Researcher: The target is the RNA-binding protein KhpA from Desulfobacula phenolica: MAPPLIRRNEFGMKTITKKIVQVLVDEPELVCVTEICGKNISILELQVSKSDVGKVIGKQGRTANALRIILSAVSAKAKKRVVLEIID

The starting binder is a nanobody, numbered sequentially along its chain: QVQLQESGGGLVQAGGSLRLSCAASGRTDNISVYAWFRQTPGKEREFVAAILLRSGRQLYADSVKGRLTISRGNAKNTVSLQMNVLKPDDTAVYYCAARVIRRGEASDYWGQGTQVTVSS

Backbone model:
């Protein structure tokens, strides 16, 4: 059986992303984060309700950029690059 | 369900180039990521490259940056891995992978792999 794209117990980046986004949106129960892990890279795919996409992106993308900065700082401790993709 | 078929592997001299291709068939409408992984005997499958279909962003493992390029192929539902300046350390079975995302759910699909052998 081929290994999944997600490694077991990769709760850190997914959990942080989910918790922050859940505070930002009107439908926190619809927030879903999935992760594709490499040795030195983490790719996060974020889903929110259609009506909440604007809250995550923010005016001129400022909220999404701030989130990316925070995640980059957290991932640097683990020597990983993080990439956040918002699935609309 | 998605079926993936790799092609383009083979034997090449160090410093040479190969182009791998991956064709996806089946229910391909919600693929969010195409990725390439590689594996040598006795080691874990390692991430090589990904293309994120929403943004078009291309991502690479540090060990292959600048030498390998992932791109959408000319044919529909095809992804390619251009491999330049190949090293013996690049010898591996290369697997194409696709992630499908539906309503908070992710499913992963894998090809059977194609062998790349780089001789010195």
């Amino acid at each position: 059986m081929a290994p999944p794209l997600i490694r077991r117990n990769e709760f850190g980046m997914k959990t942080i992303t989910k918790k922050i986004v859940q505070v930002l949106v009107d439908e926190p129960e619809l927030v879903c984060v999935t992760e594709i892990c490499g040795k030195n890279i983490s790719i996060l795919e974020l889903q929110v309700s259609k009506s909440d996409v604007g809250k995550v992106i923010g005016k001129q993308g400022r909220t999404a950029n701030a989130l990316r900065i925070i995640l980059s700082a957290v991932s640097a401790k683990a020597k990983k690059r993080v990439v956040l993709e918002i699935i609309d | 369900q998605v079926q993936l078929q790799e092609s383009g592997g083979g034997l090449v001299q160090a410093g040479g180039s190969l182009r791998l291709s991956c064709a996806a068939s089946g229910r391909t409408d919600n693929i969010s990521v195409y990725a390439w992984f590689r594996q040598t005997p006795g080691k874990e499958r390692e991430f090589v490259a990904a293309i994120l279909l929403r943004s078009g962003r291309q991502l690479y493992a540090d060990s292959v940056k600048g030498r390998l390029t992932i791109s959408r192929g000319n044919a529909k539902n095809t992804v390619s891995l251009q491999m330049n300046v190949l090293k013996p350390d690049d010898t591996a079975v290369y697997y194409c992978a696709a992630r499908v995302i539906r309503r908070g759910e992710a499913s992963d699909y894998w090809g059977q792999g194609t062998q790349v052998t780089v001789s010195s």

How does it sit?

Modeller: Mostly against the target's strands. Its CDR2 loop covers target Ile41, Ile43, Val83, Glu85 and Ile87. CDR1 and CDR3 meet target Thr34, Ile36, Glu45 and Gln47, while the framework touches the target's N-terminal stretch. All structures and changes in binding here are computed, not measured.

Researcher: The first step changes isoleucine 101 to valine and glycine 104 to aspartate, both in CDR3. Ile101 rests on target Glu45 and Gln47; Gly104 grazes target Cys32 and Gln47. Is the binder predicted to be less effective?

Modeller: Yes, less effective. Val101 touches target Ile87 instead, and Asp104 finds no steady partner. Either replacement could be responsible, so the starting design remains the parent, the best so far.

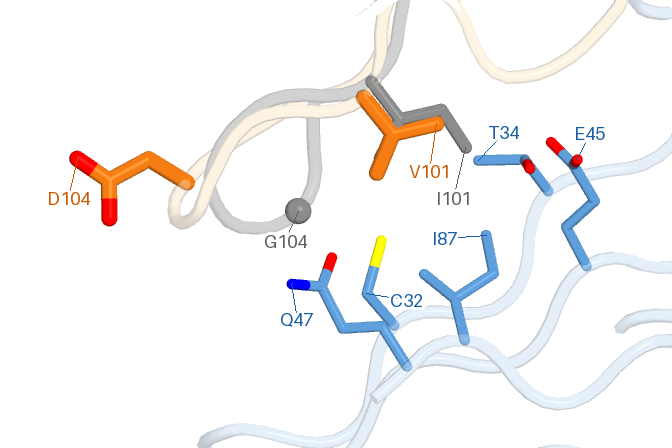
Isoleucine 101 to valine and glycine 104 to aspartate near target Glu45, Gln47 and Ile87, with old side chains gray, new ones orange and target residues blue. Throughout, dashed lines are the polar contacts of just the one model drawn; only those that persist from model to model count as bonds in the text.

Researcher: What does isoleucine 101 to tyrosine, over the same Glu45 and Gln47, do to predicted binding strength?

Modeller: It decreases. Tyr101 hydrogen-bonds to target Thr34 and Glu45 and reaches Ile87. Those bonds may not repay the cost of stripping water from polar groups.

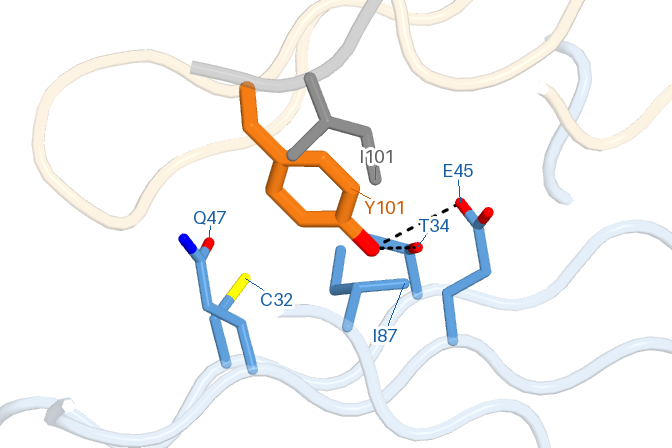
Isoleucine 101 to tyrosine near target Thr34, Glu45 and Ile87.

Researcher: In CDR2, Leu52 lies against target Ile43 and Glu85. Does leucine 52 to methionine hurt binding?

Modeller: Yes, in the prediction it hurts. Methionine keeps both partners, though binder Ile101 loses target Gln47. A more flexible chain may cost more to hold in place.

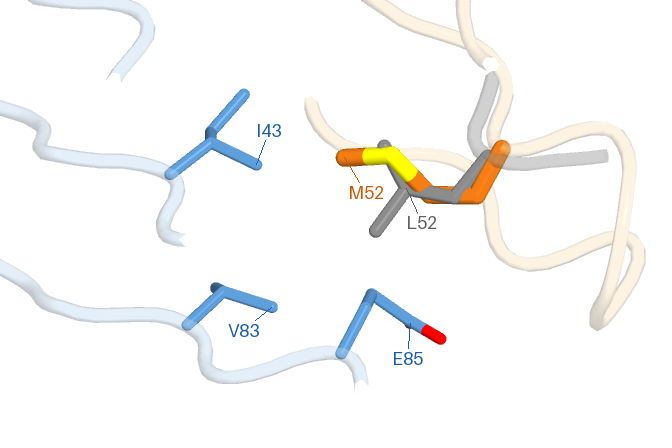
Leucine 52 to methionine beside target Ile43, Val83 and Glu85.

Researcher: Binder Arg54 leans on target Ile87. Does arginine 54 to histidine make the association less stable?

Modeller: No, it is predicted to become more stable, and this becomes the parent. His54 keeps Ile87, and adds packing and a backbone hydrogen bond with target Glu85. A compact ring may fit here better than a long charged chain.

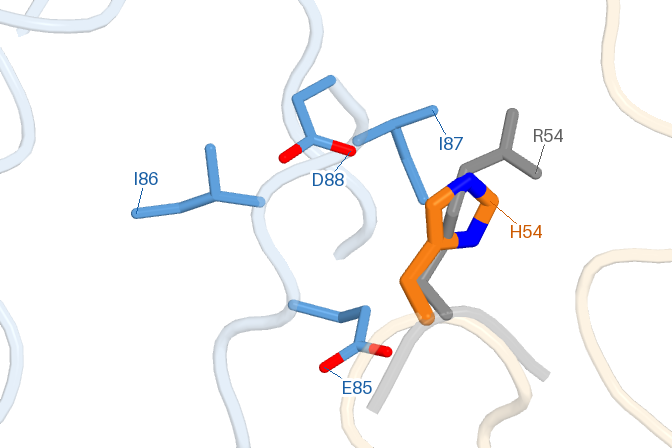
Arginine 54 to histidine beside target Glu85 and Ile87.

Researcher: Next come leucine 59 to glutamine and arginine 99 to leucine. Leu59 covers target Ile41, Ile43 and Val83. Arg99 forms a salt bridge with target Glu45, bonds to the Glu35 backbone and touches Ile36. Is the binder less effective?

Modeller: Far less, by prediction, and no reliable pose emerges. Putting a polar group on a greasy patch and removing a salt bridge are both plausible causes.

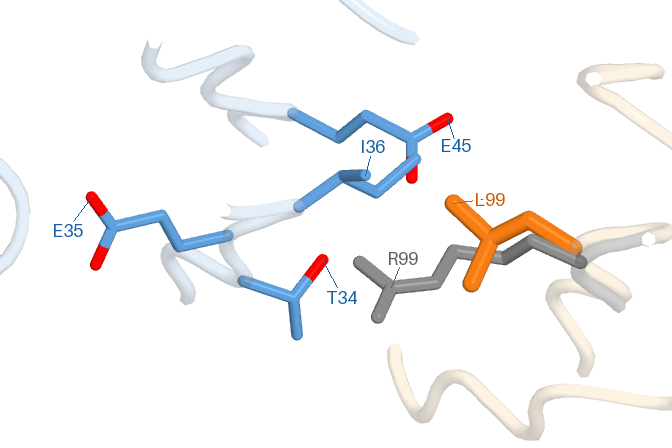
Arginine 99 to leucine, laid onto the parent's pose, near target Glu35, Ile36 and Glu45.

Researcher: What is the impact of isoleucine 101 to phenylalanine, where Ile101 still touches target Glu45 and Gln47?

Modeller: Predicted strength is about the same, so the parent stays. The ring also reaches target Cys32, Thr34 and Ile87, without evident benefit. Its tolerance suggests that tyrosine's difficulty is the hydroxyl.

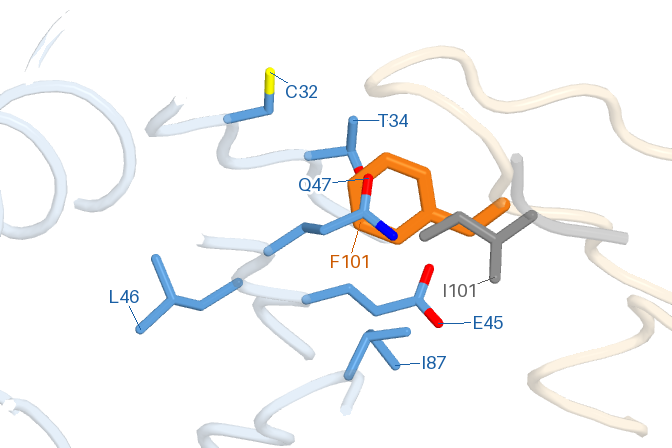
Isoleucine 101 to phenylalanine among target Cys32, Thr34, Glu45, Gln47 and Ile87.

Researcher: In CDR1, Ser32 hydrogen-bonds to target Glu45. Does serine 32 to lysine hurt?

Modeller: Yes, modelled binding suffers. Lysine only brushes Glu45, and binder His54 loses its backbone bond to target Glu85. Opposite charge seems insufficient without suitable geometry.

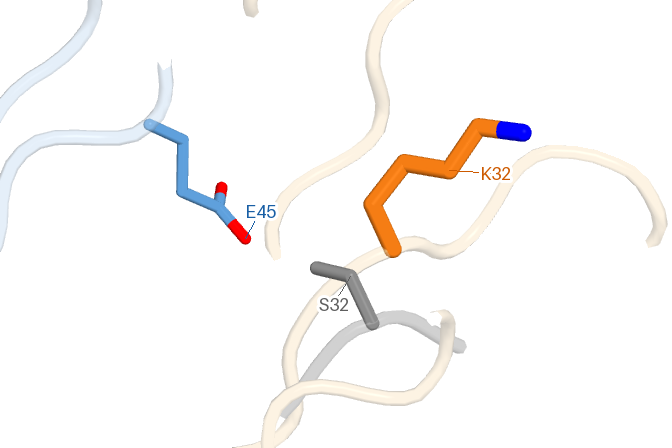
Serine 32 to lysine near target Glu45.

Researcher: Take leucine 52 to glycine with arginine 99 to glutamine. Leu52 touches target Ile43 and Glu85; Arg99 holds target Glu35, Ile36 and Glu45. Is the association less stable?

Modeller: Much less stable, the prediction says, with no trustworthy pose. A packing side chain and a charge vanish together, so this step cannot apportion blame.

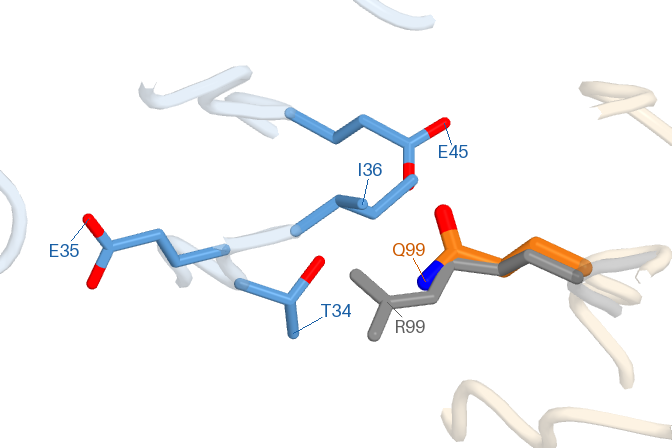
Arginine 99 to glutamine, laid onto the parent's pose, near target Glu35, Ile36 and Glu45.

Researcher: Arginine 99 to lysine keeps the charge facing target Glu45. Is the binder less effective?

Modeller: Yes, it is expected to be. Lys99 keeps the salt bridge but bonds to target Thr34 instead of the Glu35 backbone, and binder His54 and Ser55 lose backbone bonds to target Glu85. Arginine's broad, branched tip probably matters alongside its charge.

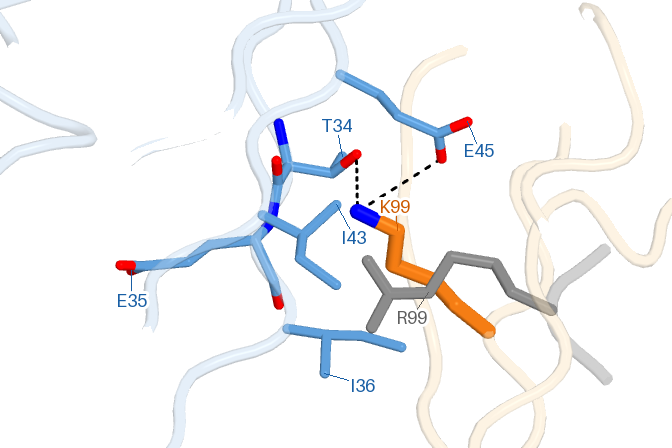
Arginine 99 to lysine near target Thr34, Glu35 and Glu45.

Researcher: Now valine 33 to threonine with isoleucine 101 to phenylalanine. Val33 touches target Ile36, and Ile101 target Glu45 and Gln47. What happens to binding strength?

Modeller: It is predicted to increase, giving a new parent. Thr33 hydrogen-bonds to target Glu45, and Phe101 spreads from target Cys32 and Thr34 to Ile87. Phenylalanine alone is neutral, which points to threonine's hydroxyl, at least in this pairing.

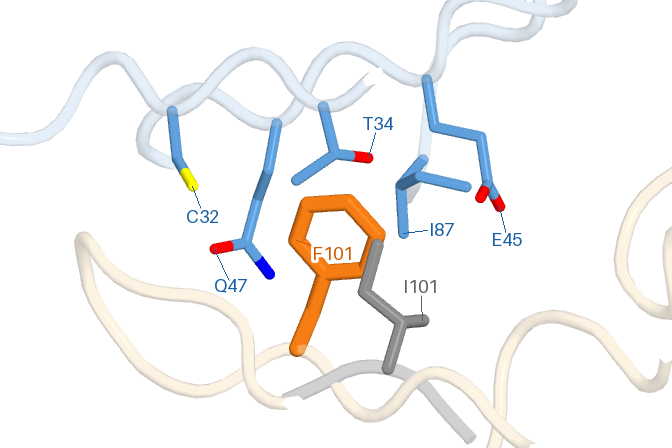
Isoleucine 101 to phenylalanine near target Cys32, Thr34, Glu45, Gln47 and Ile87.

Researcher: Binder Asp108 has no steady target contact in this parent. Does aspartate 108 to asparagine hurt?

Modeller: Yes, predicted binding falls sharply. Asn108 has no steady contact either, and the small shifts elsewhere don't explain the loss. The aspartate might help shape CDR3.

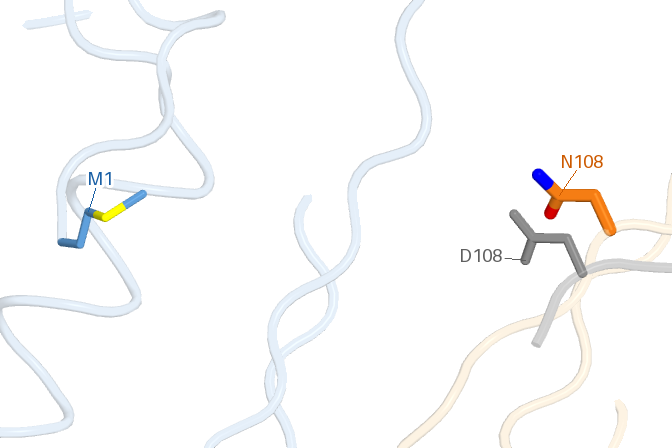
Aspartate 108 to asparagine, with target Met1.

Researcher: Consider phenylalanine 101 to isoleucine with arginine 102 to threonine. Phe101 covers target Cys32, Thr34, Glu45, Gln47 and Ile87; Arg102 skims Gln47. Is the association less stable?

Modeller: Yes, the computed association weakens. Ile101 misses target Cys32 and Thr34, and Thr102 has no steady partner. Reduced coverage may be why, but neither replacement is isolated.

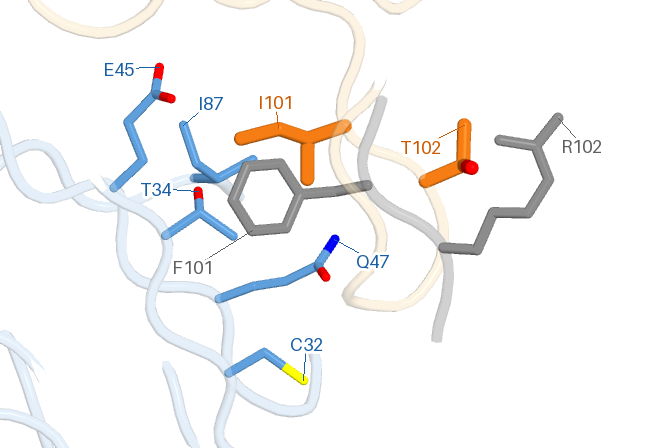
Phenylalanine 101 to isoleucine and arginine 102 to threonine near target Cys32, Thr34 and Gln47.

Researcher: Binder Arg99 now bonds to target Thr34, the Glu35 backbone and Glu45. Does arginine 99 to glutamine, alone, make the binder less effective?

Modeller: Yes, far less in the model. The pose shifts, and Gln99 touches target Thr34 and Ile36 and bonds to the Ile43 backbone. The salt bridge is gone, suggesting that it anchors the binder.

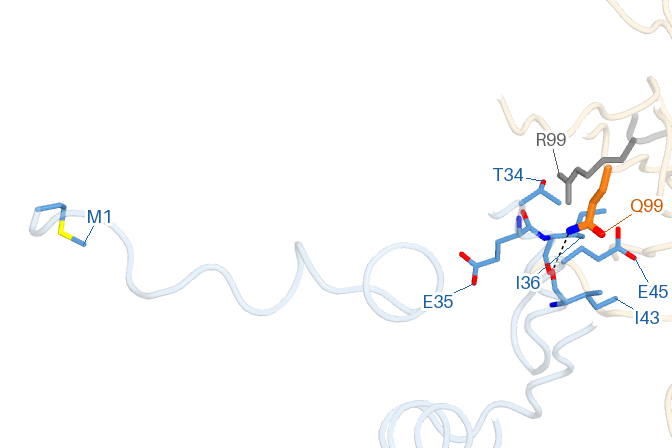
Arginine 99 to glutamine among target Thr34, Glu35, Ile36, Ile43 and Glu45.

Researcher: Binder Gly104 lightly touches target Leu30, Cys32 and Gln47. How does glycine 104 to arginine affect binding strength?

Modeller: The predicted strength drops. Arg104 merely grazes target Glu29, Leu30 and Cys32, forming no salt bridge. The loop may depend on glycine's backbone freedom.

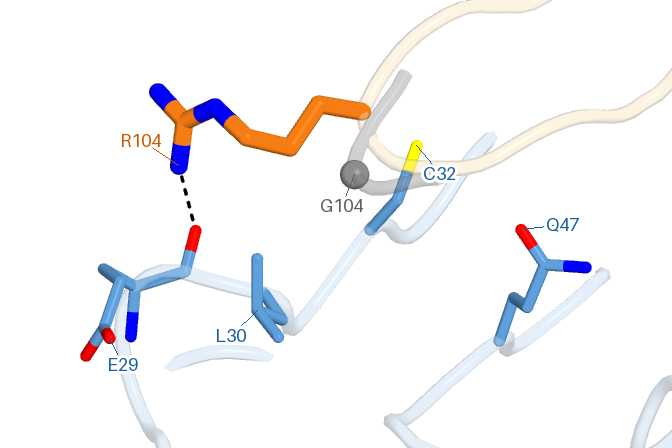
Glycine 104 to arginine near target Glu29, Leu30 and Cys32.

Researcher: In CDR1, Ile31 makes no lasting target contact. Does isoleucine 31 to arginine hurt?

Modeller: No, it is predicted to help, and this becomes the parent. Arg31 hydrogen-bonds to target Gln47 and lies against Ile87, probably because it has the length to reach them. Binder Arg57 also gains a salt bridge with target Glu85, though binder Ser32 loses its bond to Glu45.

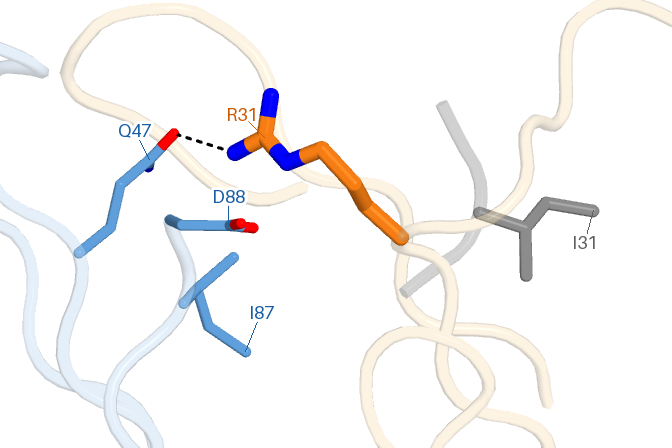
Isoleucine 31 to arginine, with the old binder laid onto the new pose, near target Gln47, Ile87 and Asp88.

Researcher: Binder Thr33 packs against and hydrogen-bonds to target Glu45. Does threonine 33 to valine destabilize the association?

Modeller: Yes, the predicted loss is large. Val33 touches target Ile36 instead, and binder Arg31 loses its bond to target Gln47. The two side chains are similar in shape, so the hydroxyl likely makes the difference.

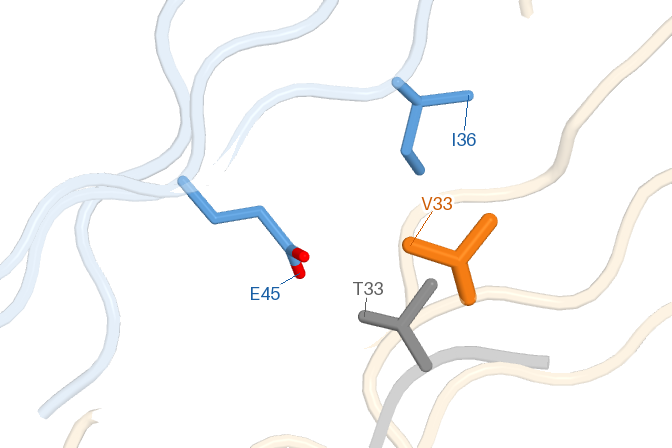
Threonine 33 to valine near target Ile36 and Glu45.

Researcher: What about leucine 59 to isoleucine with phenylalanine 101 to arginine? Leu59 sits on target Ile43 and Val83, and Phe101 on target Glu45, Gln47 and Ile87. Is the binder less effective?

Modeller: Much less, as modelled. Ile59 keeps both partners, while Arg101 bonds to target Thr34 and Gln47 and forms a salt bridge with Glu45. Crowding another charge near binder Arg99 could be costly, but isoleucine's different branching could be too.

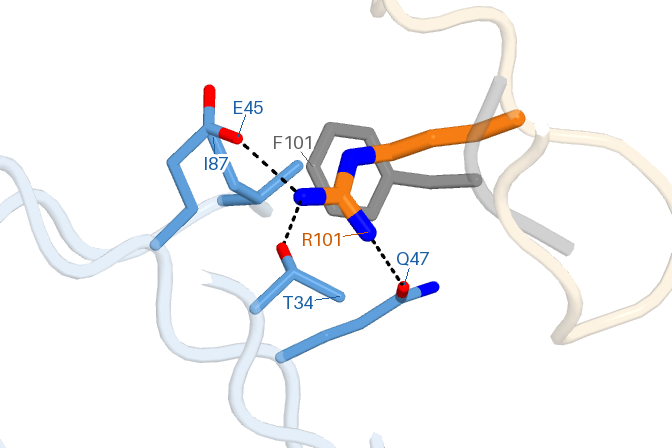
Phenylalanine 101 to arginine among target Thr34, Glu45, Gln47 and Ile87.

Researcher: Which design comes out best overall?

Modeller: The one carrying Arg31, Thr33, His54 and Phe101, predicted to bind far better than the start: QVQLQESGGGLVQAGGSLRLSCAASGRTDNRSTYAWFRQTPGKEREFVAAILLHSGRQLYADSVKGRLTISRGNAKNTVSLQMNVLKPDDTAVYYCAARVFRRGEASDYWGQGTQVTVSS

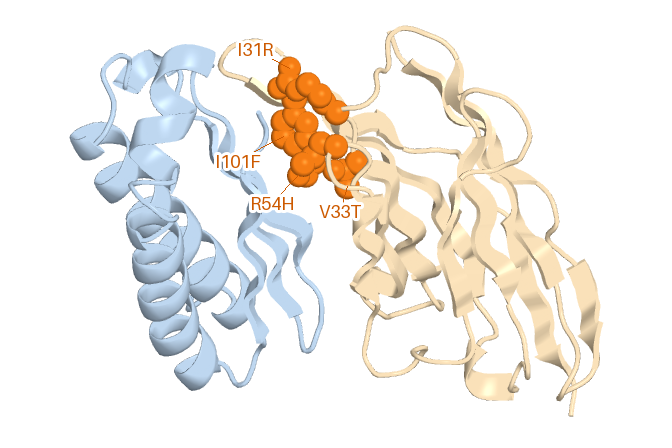
The final complex, target pale blue and binder pale orange, with side chains that differ from the start as orange spheres.

Researcher: What does this target want from a binder?

Modeller: The predictions favor arginine at binder position 99 and threonine's hydroxyl at 33, both engaging target Glu45. Around target Gln47 and Ile87, they favor a long arginine at 31 and a nonpolar residue at 101, with phenylalanine in the best design. Histidine is preferred to arginine at 54, against target Ile87. Binder Phe47 and Leu59 cover the greasy patch around target Ile43, while Leu52 and Arg57 meet target Glu85.

They favor keeping binder Ser32, Gly104 and Asp108, even though direct contacts say little about why. They disfavor replacing Arg99, even with lysine, and putting tyrosine at 101 or methionine at 52. Extra hydrogen bonds or positive charges near target Glu45 do not by themselves improve predicted binding; placement appears to decide.